Minibinder design against an EF hand from Ekhidna

The binder covers a largely helical surface of an EF hand from Ekhidna, where hydrophobic side chains lie among polar and charged ones, with loops alongside. The target sequence may be one domain of a larger protein. All structures and outcomes here come from computational prediction, and none has been confirmed by experiment.

Target sequence: MSAEFQRKKLGYFFRILDLNSNSSLQMDDFTEMVEKVRVTMGYDPGDKGHQRITDKAVRLFNSLVDDIKPFSFNQVTEDEWVDFFLKKVILSKDEDILDEYKELIFNFMFDFFDQNRDGYISKKEYEDFYEIFGINKEYCDKAYHLLDKSQSGKLSRYDLMGAVEDFFAASDTTLPGNWIFGNWESEPHAVL

Starting binder, 63 residues: MTKDEMYRELYREAFREYYREKGLDPSLADTALDFDIFKAAMKYSQENPEKFLAMYRRHAALL

Here is the predicted structure of the unmutated complex.
Amino acid sequence: MSAEFQRKKLGYFFRILDLNSNSSLQMDDFTEMVEKVRVTMGYDPGDKGHQRITDKAVRLFNSLVDDIKPFSFNQVTEDEWVDFFLKKVILSKDEDILDEYKELIFNFMFDFFDQNRDGYISKKEYEDFYEIFGINKEYCDKAYHLLDKSQSGKLSRYDLMGAVEDFFAASDTTLPGNWIFGNWESEPHAVL
Amino acid sequence: MTKDEMYRELYREAFREYYREKGLDPSLADTALDFDIFKAAMKYSQENPEKFLAMYRRHAALL
């Protein structure tokens, strides 16, 4: 069964989280991302915002370790990630696991932006998302526009949750959701 | 015990062992920020992978 497109997207996503570009997702990547979020959002160490983003990062990591059973329990390799998600979520069509990871990923990467609880993420917050996770900003404007299905000038939680699902599960290369993390054919961490 | 509670206890035990090895007070686990517990537990696992795996297995067996 051909899943080349989904495999490439899964590898791309892994490389976004792999801040050291060593083909190994380690807990230092998660703590580093939490610190970037904390500083960007203006949280003090230990306040509610910092506690919440820490909890989301830890829950995502725990689920990865628990489901993947990586060879080294302190890291997940790109191959382990791709093999797990492709076989256990996409090819098996396991909607429960897909929904779990959709929620975990959204909660870790996006939920903290909706501080006013209106259910939307502004263009500026989407730009901050690219900055925090080191995603090549070249594609940010295009992605935001494509994902804004209502053309309201801002992204709803529904737009983003649907895009996360499409990114991970869809085989259709034309879906706007494929762009949520930028250009999946590019290098996510562009250094100039 | 939930899986989340199991992992939380695992990381607190790893934090205590890490602090013991550094000559620090392991009881700081009771008041430390979750971020600091998580960070220290991961440093412990990197420096002590076999001990951490054994620790994980003991906690996972309680589920």

At the outset, the binder's first helix meets target Arg59, Asn62 and Asp66. Its third helix lies across target Met27, Thr31 and Val58, and its fourth reaches target Phe73 in a loop. Every replacement below is in the binder and is made on the current lead, initially this starting design.

The first candidate, Asp4 to Glu with Asp34 to Tyr, is favored by the calculation and becomes the current lead. In the first helix, Asp4 formed a salt bridge with target Arg59, whereas the longer Glu packs against that arginine and hydrogen bonds to target Asn62. In the third helix, Asp34 only grazed target Thr54, while Tyr rests on target Val58. Binder Arg8 also gains a salt bridge to target Asp55. The comparison does not separate the two replacements.

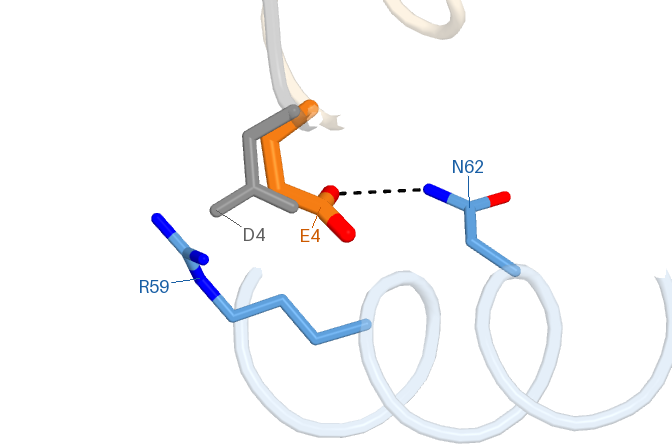
Asp4 to Glu beside target Arg59 and Asn62, with the old side chain in gray, the new one in orange and target residues in blue. Only one of the repeated predictions is pictured each time, with dashes for its possible hydrogen bonds; the text counts only contacts that most of the models share.

The calculation favors Met42 to Ala, which is carried forward. This third-helix methionine lay against target Met27 and Asp28, and alanine keeps only the Met27 contact. Binder Ser45 gains a backbone hydrogen bond to target Asn74, and binder Phe52 now packs on the same residue. A smaller side chain may let this part of the binder settle against the loop.

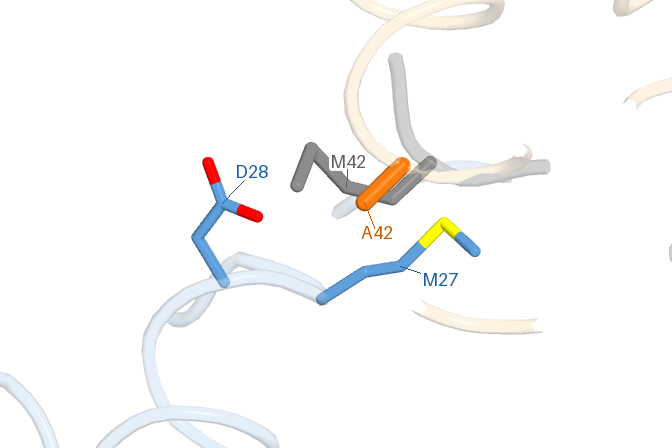
Met42 to Ala, with target Met27 and Asp28.

Combining Lys3 to Arg, Thr31 to Ser and Gln46 to Leu makes no appreciable difference, so the current lead stays. Arg3 preserves lysine's packing and salt bridge with target Asp66. Binder position 31, in the second helix, has no consistent target contact in either form. In the third helix, Leu46 gives up glutamine's hydrogen bond to target Asp28 and only brushes the surface.

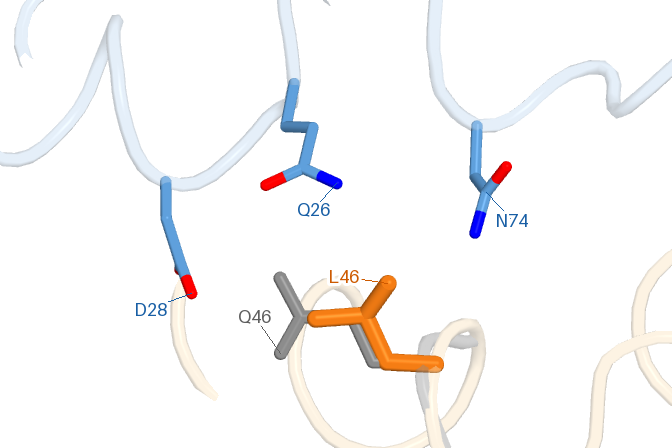
Gln46 to Leu, with target Gln26, Asp28 and Asn74.

A candidate carrying Lys3 to Arg, Leu33 to Asp and Gln46 to Leu comes out level with the current lead and is set aside. Here Arg3 adds a hydrogen bond to target Ser63 and a salt bridge to target Glu100. Asp33, in a binder loop, scarcely reaches target Gly46, on which leucine packed, and Leu46 again loses the Asp28 bond. These gains and losses may cancel, or each may matter little.

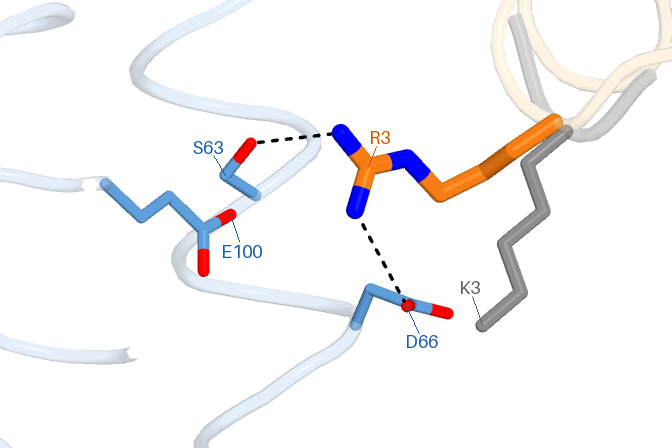
Lys3 to Arg, with target Ser63, Asp66 and Glu100.

On its own, Lys3 to Arg is neutral and is not kept. Both side chains pack against target Asp66 and pair with its charge, so either long, basic residue appears to serve.

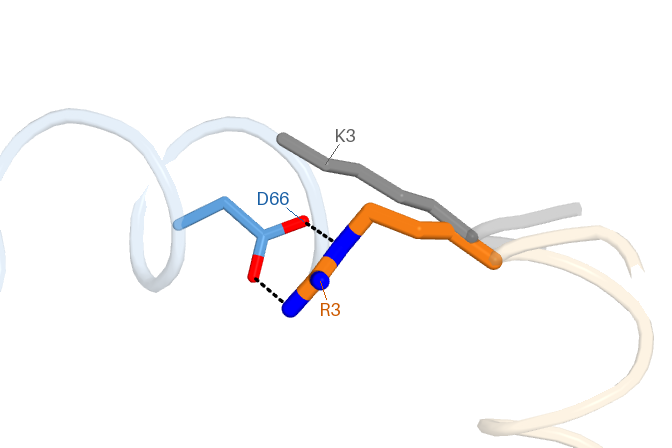
Lys3 to Arg, with target Asp66.

Ala60 to Arg, in the fourth helix, leaves the assessment and the current lead unchanged. Alanine made no lasting contact. Arginine reaches target Asp66 for a salt bridge but also approaches the positive charge of target Lys69, which may offset the attraction.

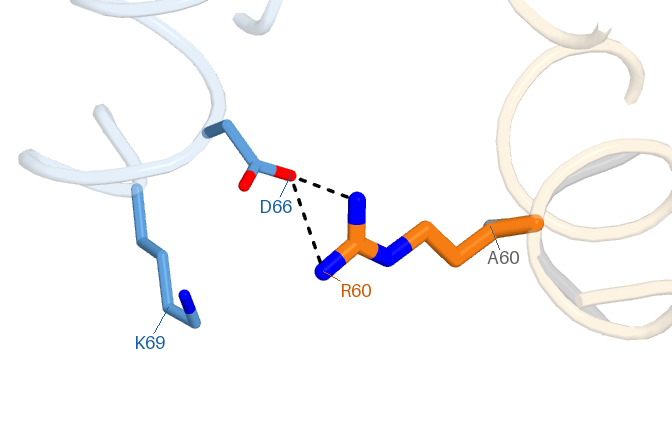
Ala60 to Arg, with target Asp66 and Lys69.

Tyr7 to Leu, Tyr11 to Val and Tyr56 to His are together strongly disfavored by the calculation. In the current lead, Tyr7 packs on target Asn62, Tyr11 hydrogen bonds to Asn62 and lies against target Met27, and Tyr56 meets target Phe73. The candidate cannot be placed reliably on the target, so its contacts are unknown. Losing three broad rings plausibly removes support from both the first and fourth helices, though no one replacement can be blamed.

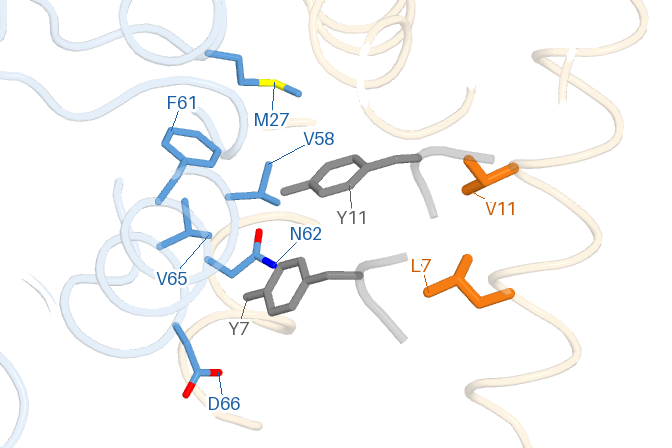
Tyr7 to Leu and Tyr11 to Val, laid onto the earlier design's pose, with target Met27, Val58, Phe61, Asn62, Val65 and Asp66.

Gln46 to Leu alone is neither favored nor disfavored, and the current lead keeps Gln. The hydrogen bond to target Asp28 gives way to glancing contact with target Gln26, Asp28 and Asn74. That bond seems to contribute little, perhaps because water can satisfy the same polar groups.

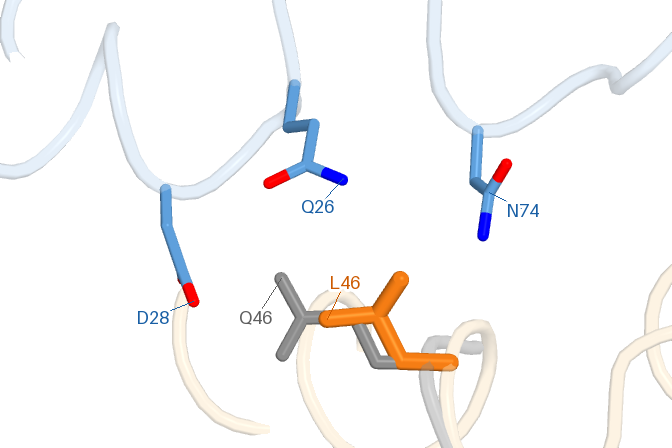
Gln46 to Leu, with target Gln26, Asp28 and Asn74.

The calculation is indifferent to Tyr34 to Asn, so Tyr stays. Asparagine exchanges the ring's packing on target Val58 for contact with target Thr54 and a hydrogen bond to target Asp55, while binder Arg8 loses its salt bridge to Asp55. This position can apparently use either the hydrophobic or the polar side of its surroundings.

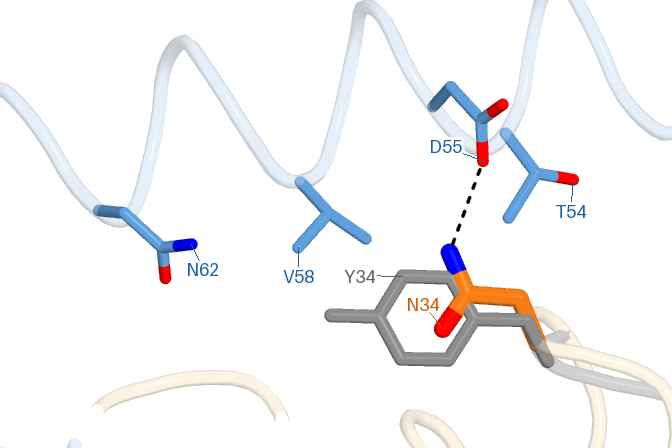
Tyr34 to Asn, with target Thr54, Asp55, Val58 and Asn62.

Pairing Lys3 to Arg with Gln46 to Leu also yields no real change and is not adopted. Arg3 maintains the salt bridge to target Asp66, and Leu46 skims target Gln26 and Asp28 without a hydrogen bond, much as each does separately.

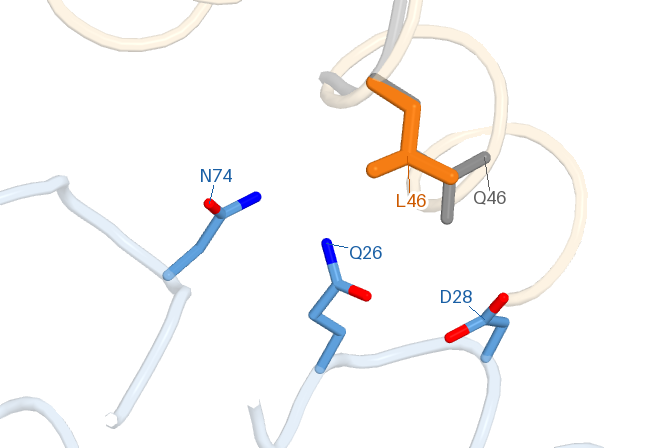
Gln46 to Leu, with target Gln26, Asp28 and Asn74.

Phe35 to Asn with Ser45 to Trp is heavily disfavored. Both lie in the third helix. Phe35 spanned target Thr31, Val34, Glu35, His50 and Thr54, but asparagine reaches only the last two, hydrogen bonding to Thr54. Trp45 trades serine's hydrogen bonds to target Asn74 for packing on target Met27, Phe61, Phe73 and Asn74, and binder Phe52 leaves Asn74. Vacating the phenylalanine's site is a likely cost, but the bulky tryptophan could also be responsible.

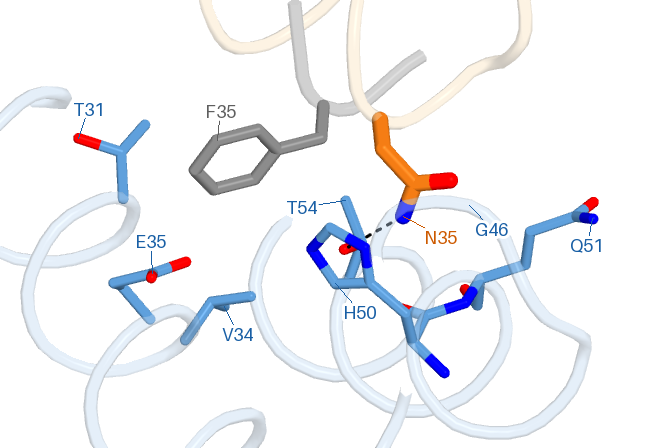
Phe35 to Asn, with target Thr31, Val34, Glu35, Gly46, His50, Gln51 and Thr54.

The calculation disfavors the combination of Lys39 to Leu, Ala42 to Leu and Leu53 to Phe. Leu39 largely loses lysine's packing on target Thr31. Leu42 extends to target Asp28 as methionine once did, and Phe53, in the fourth helix, retains leucine's contact with target Phe73. Binder Ser45 loses its hydrogen bonds to target Asn74, and binder Lys3 its salt bridge to target Asp66. The result fits a preference for a small residue at 42 without isolating it.

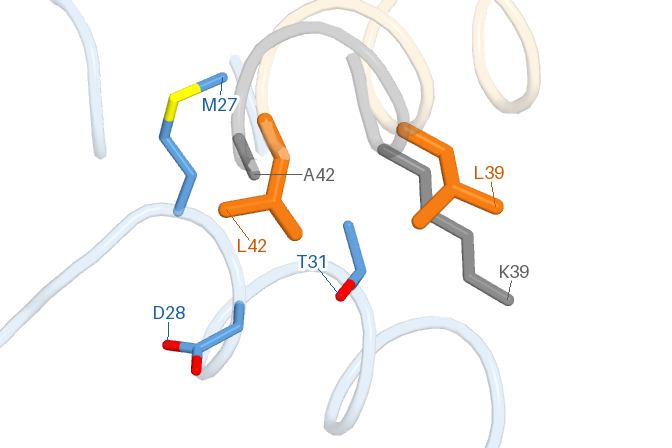
Ala42 to Leu and Lys39 to Leu, with target Met27, Asp28 and Thr31.

Returning Glu4 to Asp has a neutral outcome, and Glu is retained. Aspartate restores the salt bridge to target Arg59 in place of glutamate's packing there and its hydrogen bond to target Asn62. Either acid seems suitable. This hints that the first candidate owed more to replacing Asp34, although the rest of the binder now differs.

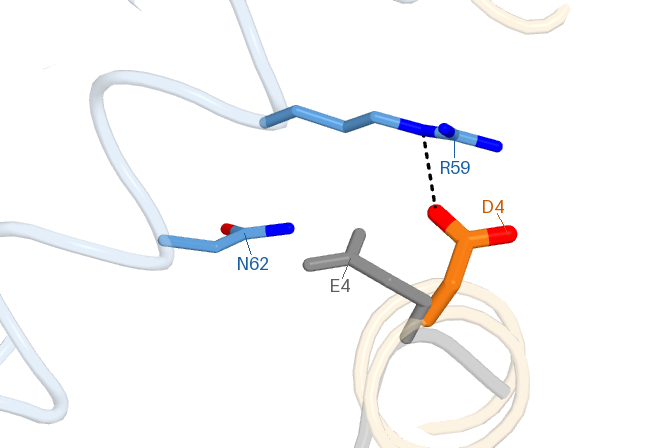
Glu4 to Asp, with target Arg59 and Asn62.

The candidate with Tyr11 to Leu, Leu33 to Trp and Leu53 to Phe is disfavored by the calculation. Leu11 packs on target Val58 but gives up tyrosine's contact with target Met27 and its hydrogen bond to target Asn62. Trp33 covers target Pro45 as well as Gly46, and Phe53 stays against target Phe73. Binder Glu4 loses its bond to Asn62, and binder Phe38 parts from target Phe61. Weaker contact around Asn62 is one possible cause, but Phe53 also appeared in an earlier disfavored candidate.

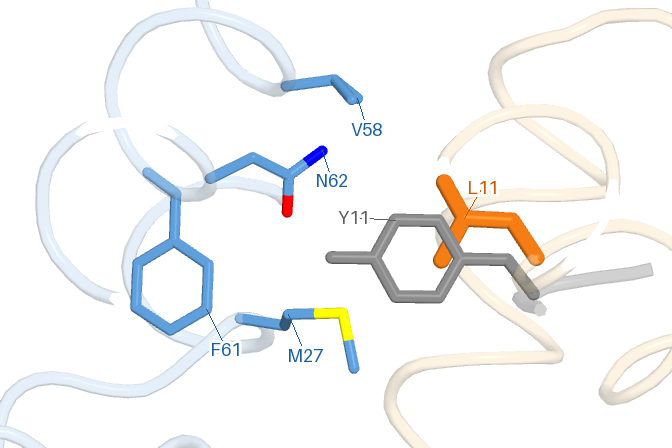
Tyr11 to Leu, with target Met27, Val58, Phe61 and Asn62.

Ala14 to Gly, Gln46 to Leu and Leu53 to Asp are jointly favored, and this candidate becomes the current lead. Position 14, in the first helix, has no persistent target contact before or after, and Leu46 again gives up the bond to target Asp28. Where Leu53 packed on target Phe73, aspartate hydrogen bonds to that residue's backbone and to target Ser72. Binder Tyr7, Leu10 and Tyr11 now gather against Phe73, although some contacts with target Asn74 are lost. A carboxylate suits a loop's exposed hydrogen bond donors, and Leu46 alone was neutral, so Asp53 is a plausible contributor. An indirect effect of Gly14 remains possible.

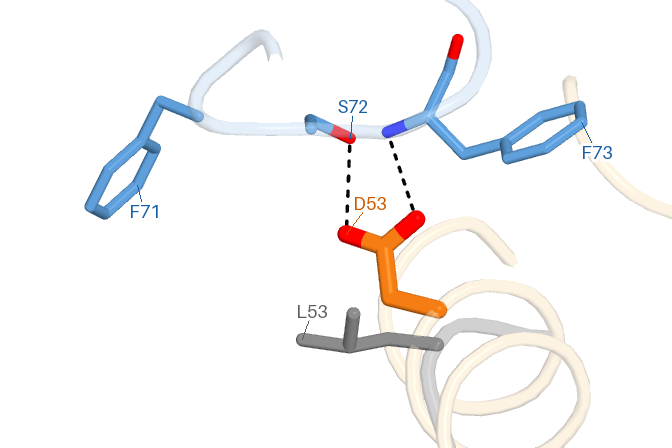
Leu53 to Asp, with target Phe71, Ser72 and Phe73.

Lys3 to Ala, Tyr7 to Leu and Tyr56 to Lys are, as a set, sharply disfavored. Lys3 had paired with target Asp66, Tyr7 had packed on target Asn62 and Phe73, and Tyr56 had also met Phe73. None of the new side chains holds a stable contact, the binder shifts, and binder Leu10 and Tyr11 leave Phe73. Both candidates that replace Tyr7 and Tyr56 fare very poorly, suggesting that at least one of these rings helps position the binder.

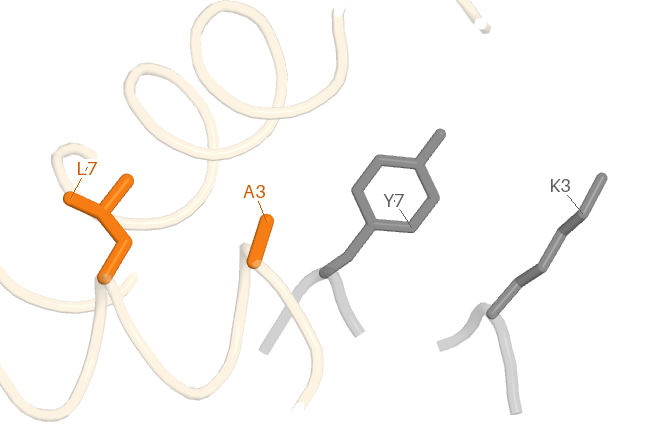
Tyr7 to Leu and Lys3 to Ala, with the old binder laid onto the new pose and no target residue close enough to draw.

The best design overall carries Asp4 to Glu, Ala14 to Gly, Asp34 to Tyr, Met42 to Ala, Gln46 to Leu and Leu53 to Asp. The calculation favors it strongly over the start and predicts its interface with confidence.

Final binder: MTKEEMYRELYREGFREYYREKGLDPSLADTALYFDIFKAAAKYSLENPEKFDAMYRRHAALL

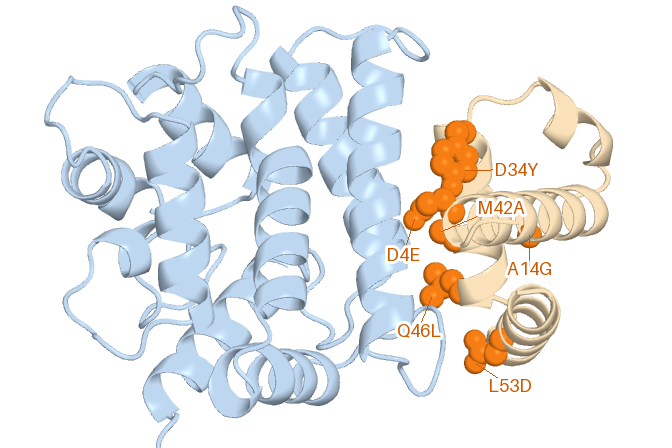
The whole final complex, with the target in pale blue, the binder in pale orange and side chains that differ from the start as orange spheres.

For this target, the predictions favor a binder with broad aromatic contacts. Phe35 occupies the site between target Thr31 and His50, Phe38 covers target Met27, Val58 and Phe61, and Tyr7, Tyr11, Phe52 and Tyr56 surround target Phe73, with Tyr11 also bonding to target Asn62. Phe38 and Phe52 were never replaced, and the others only in combinations, so their individual importance is inferred.

The predictions also favor a small residue at binder position 42, the clearest isolated gain, and support Asp53 against the target's Ser72 and Phe73 loop. Lys or Arg at 3 suits target Asp66, Asp or Glu at 4 suits target Arg59, and positions 34, 46 and 60 tolerate quite different side chains. They argue against shrinking the interface aromatics and, less directly, against adding bulk at 42, 45 or 53. An extra salt bridge or hydrogen bond does not by itself ensure better predicted binding.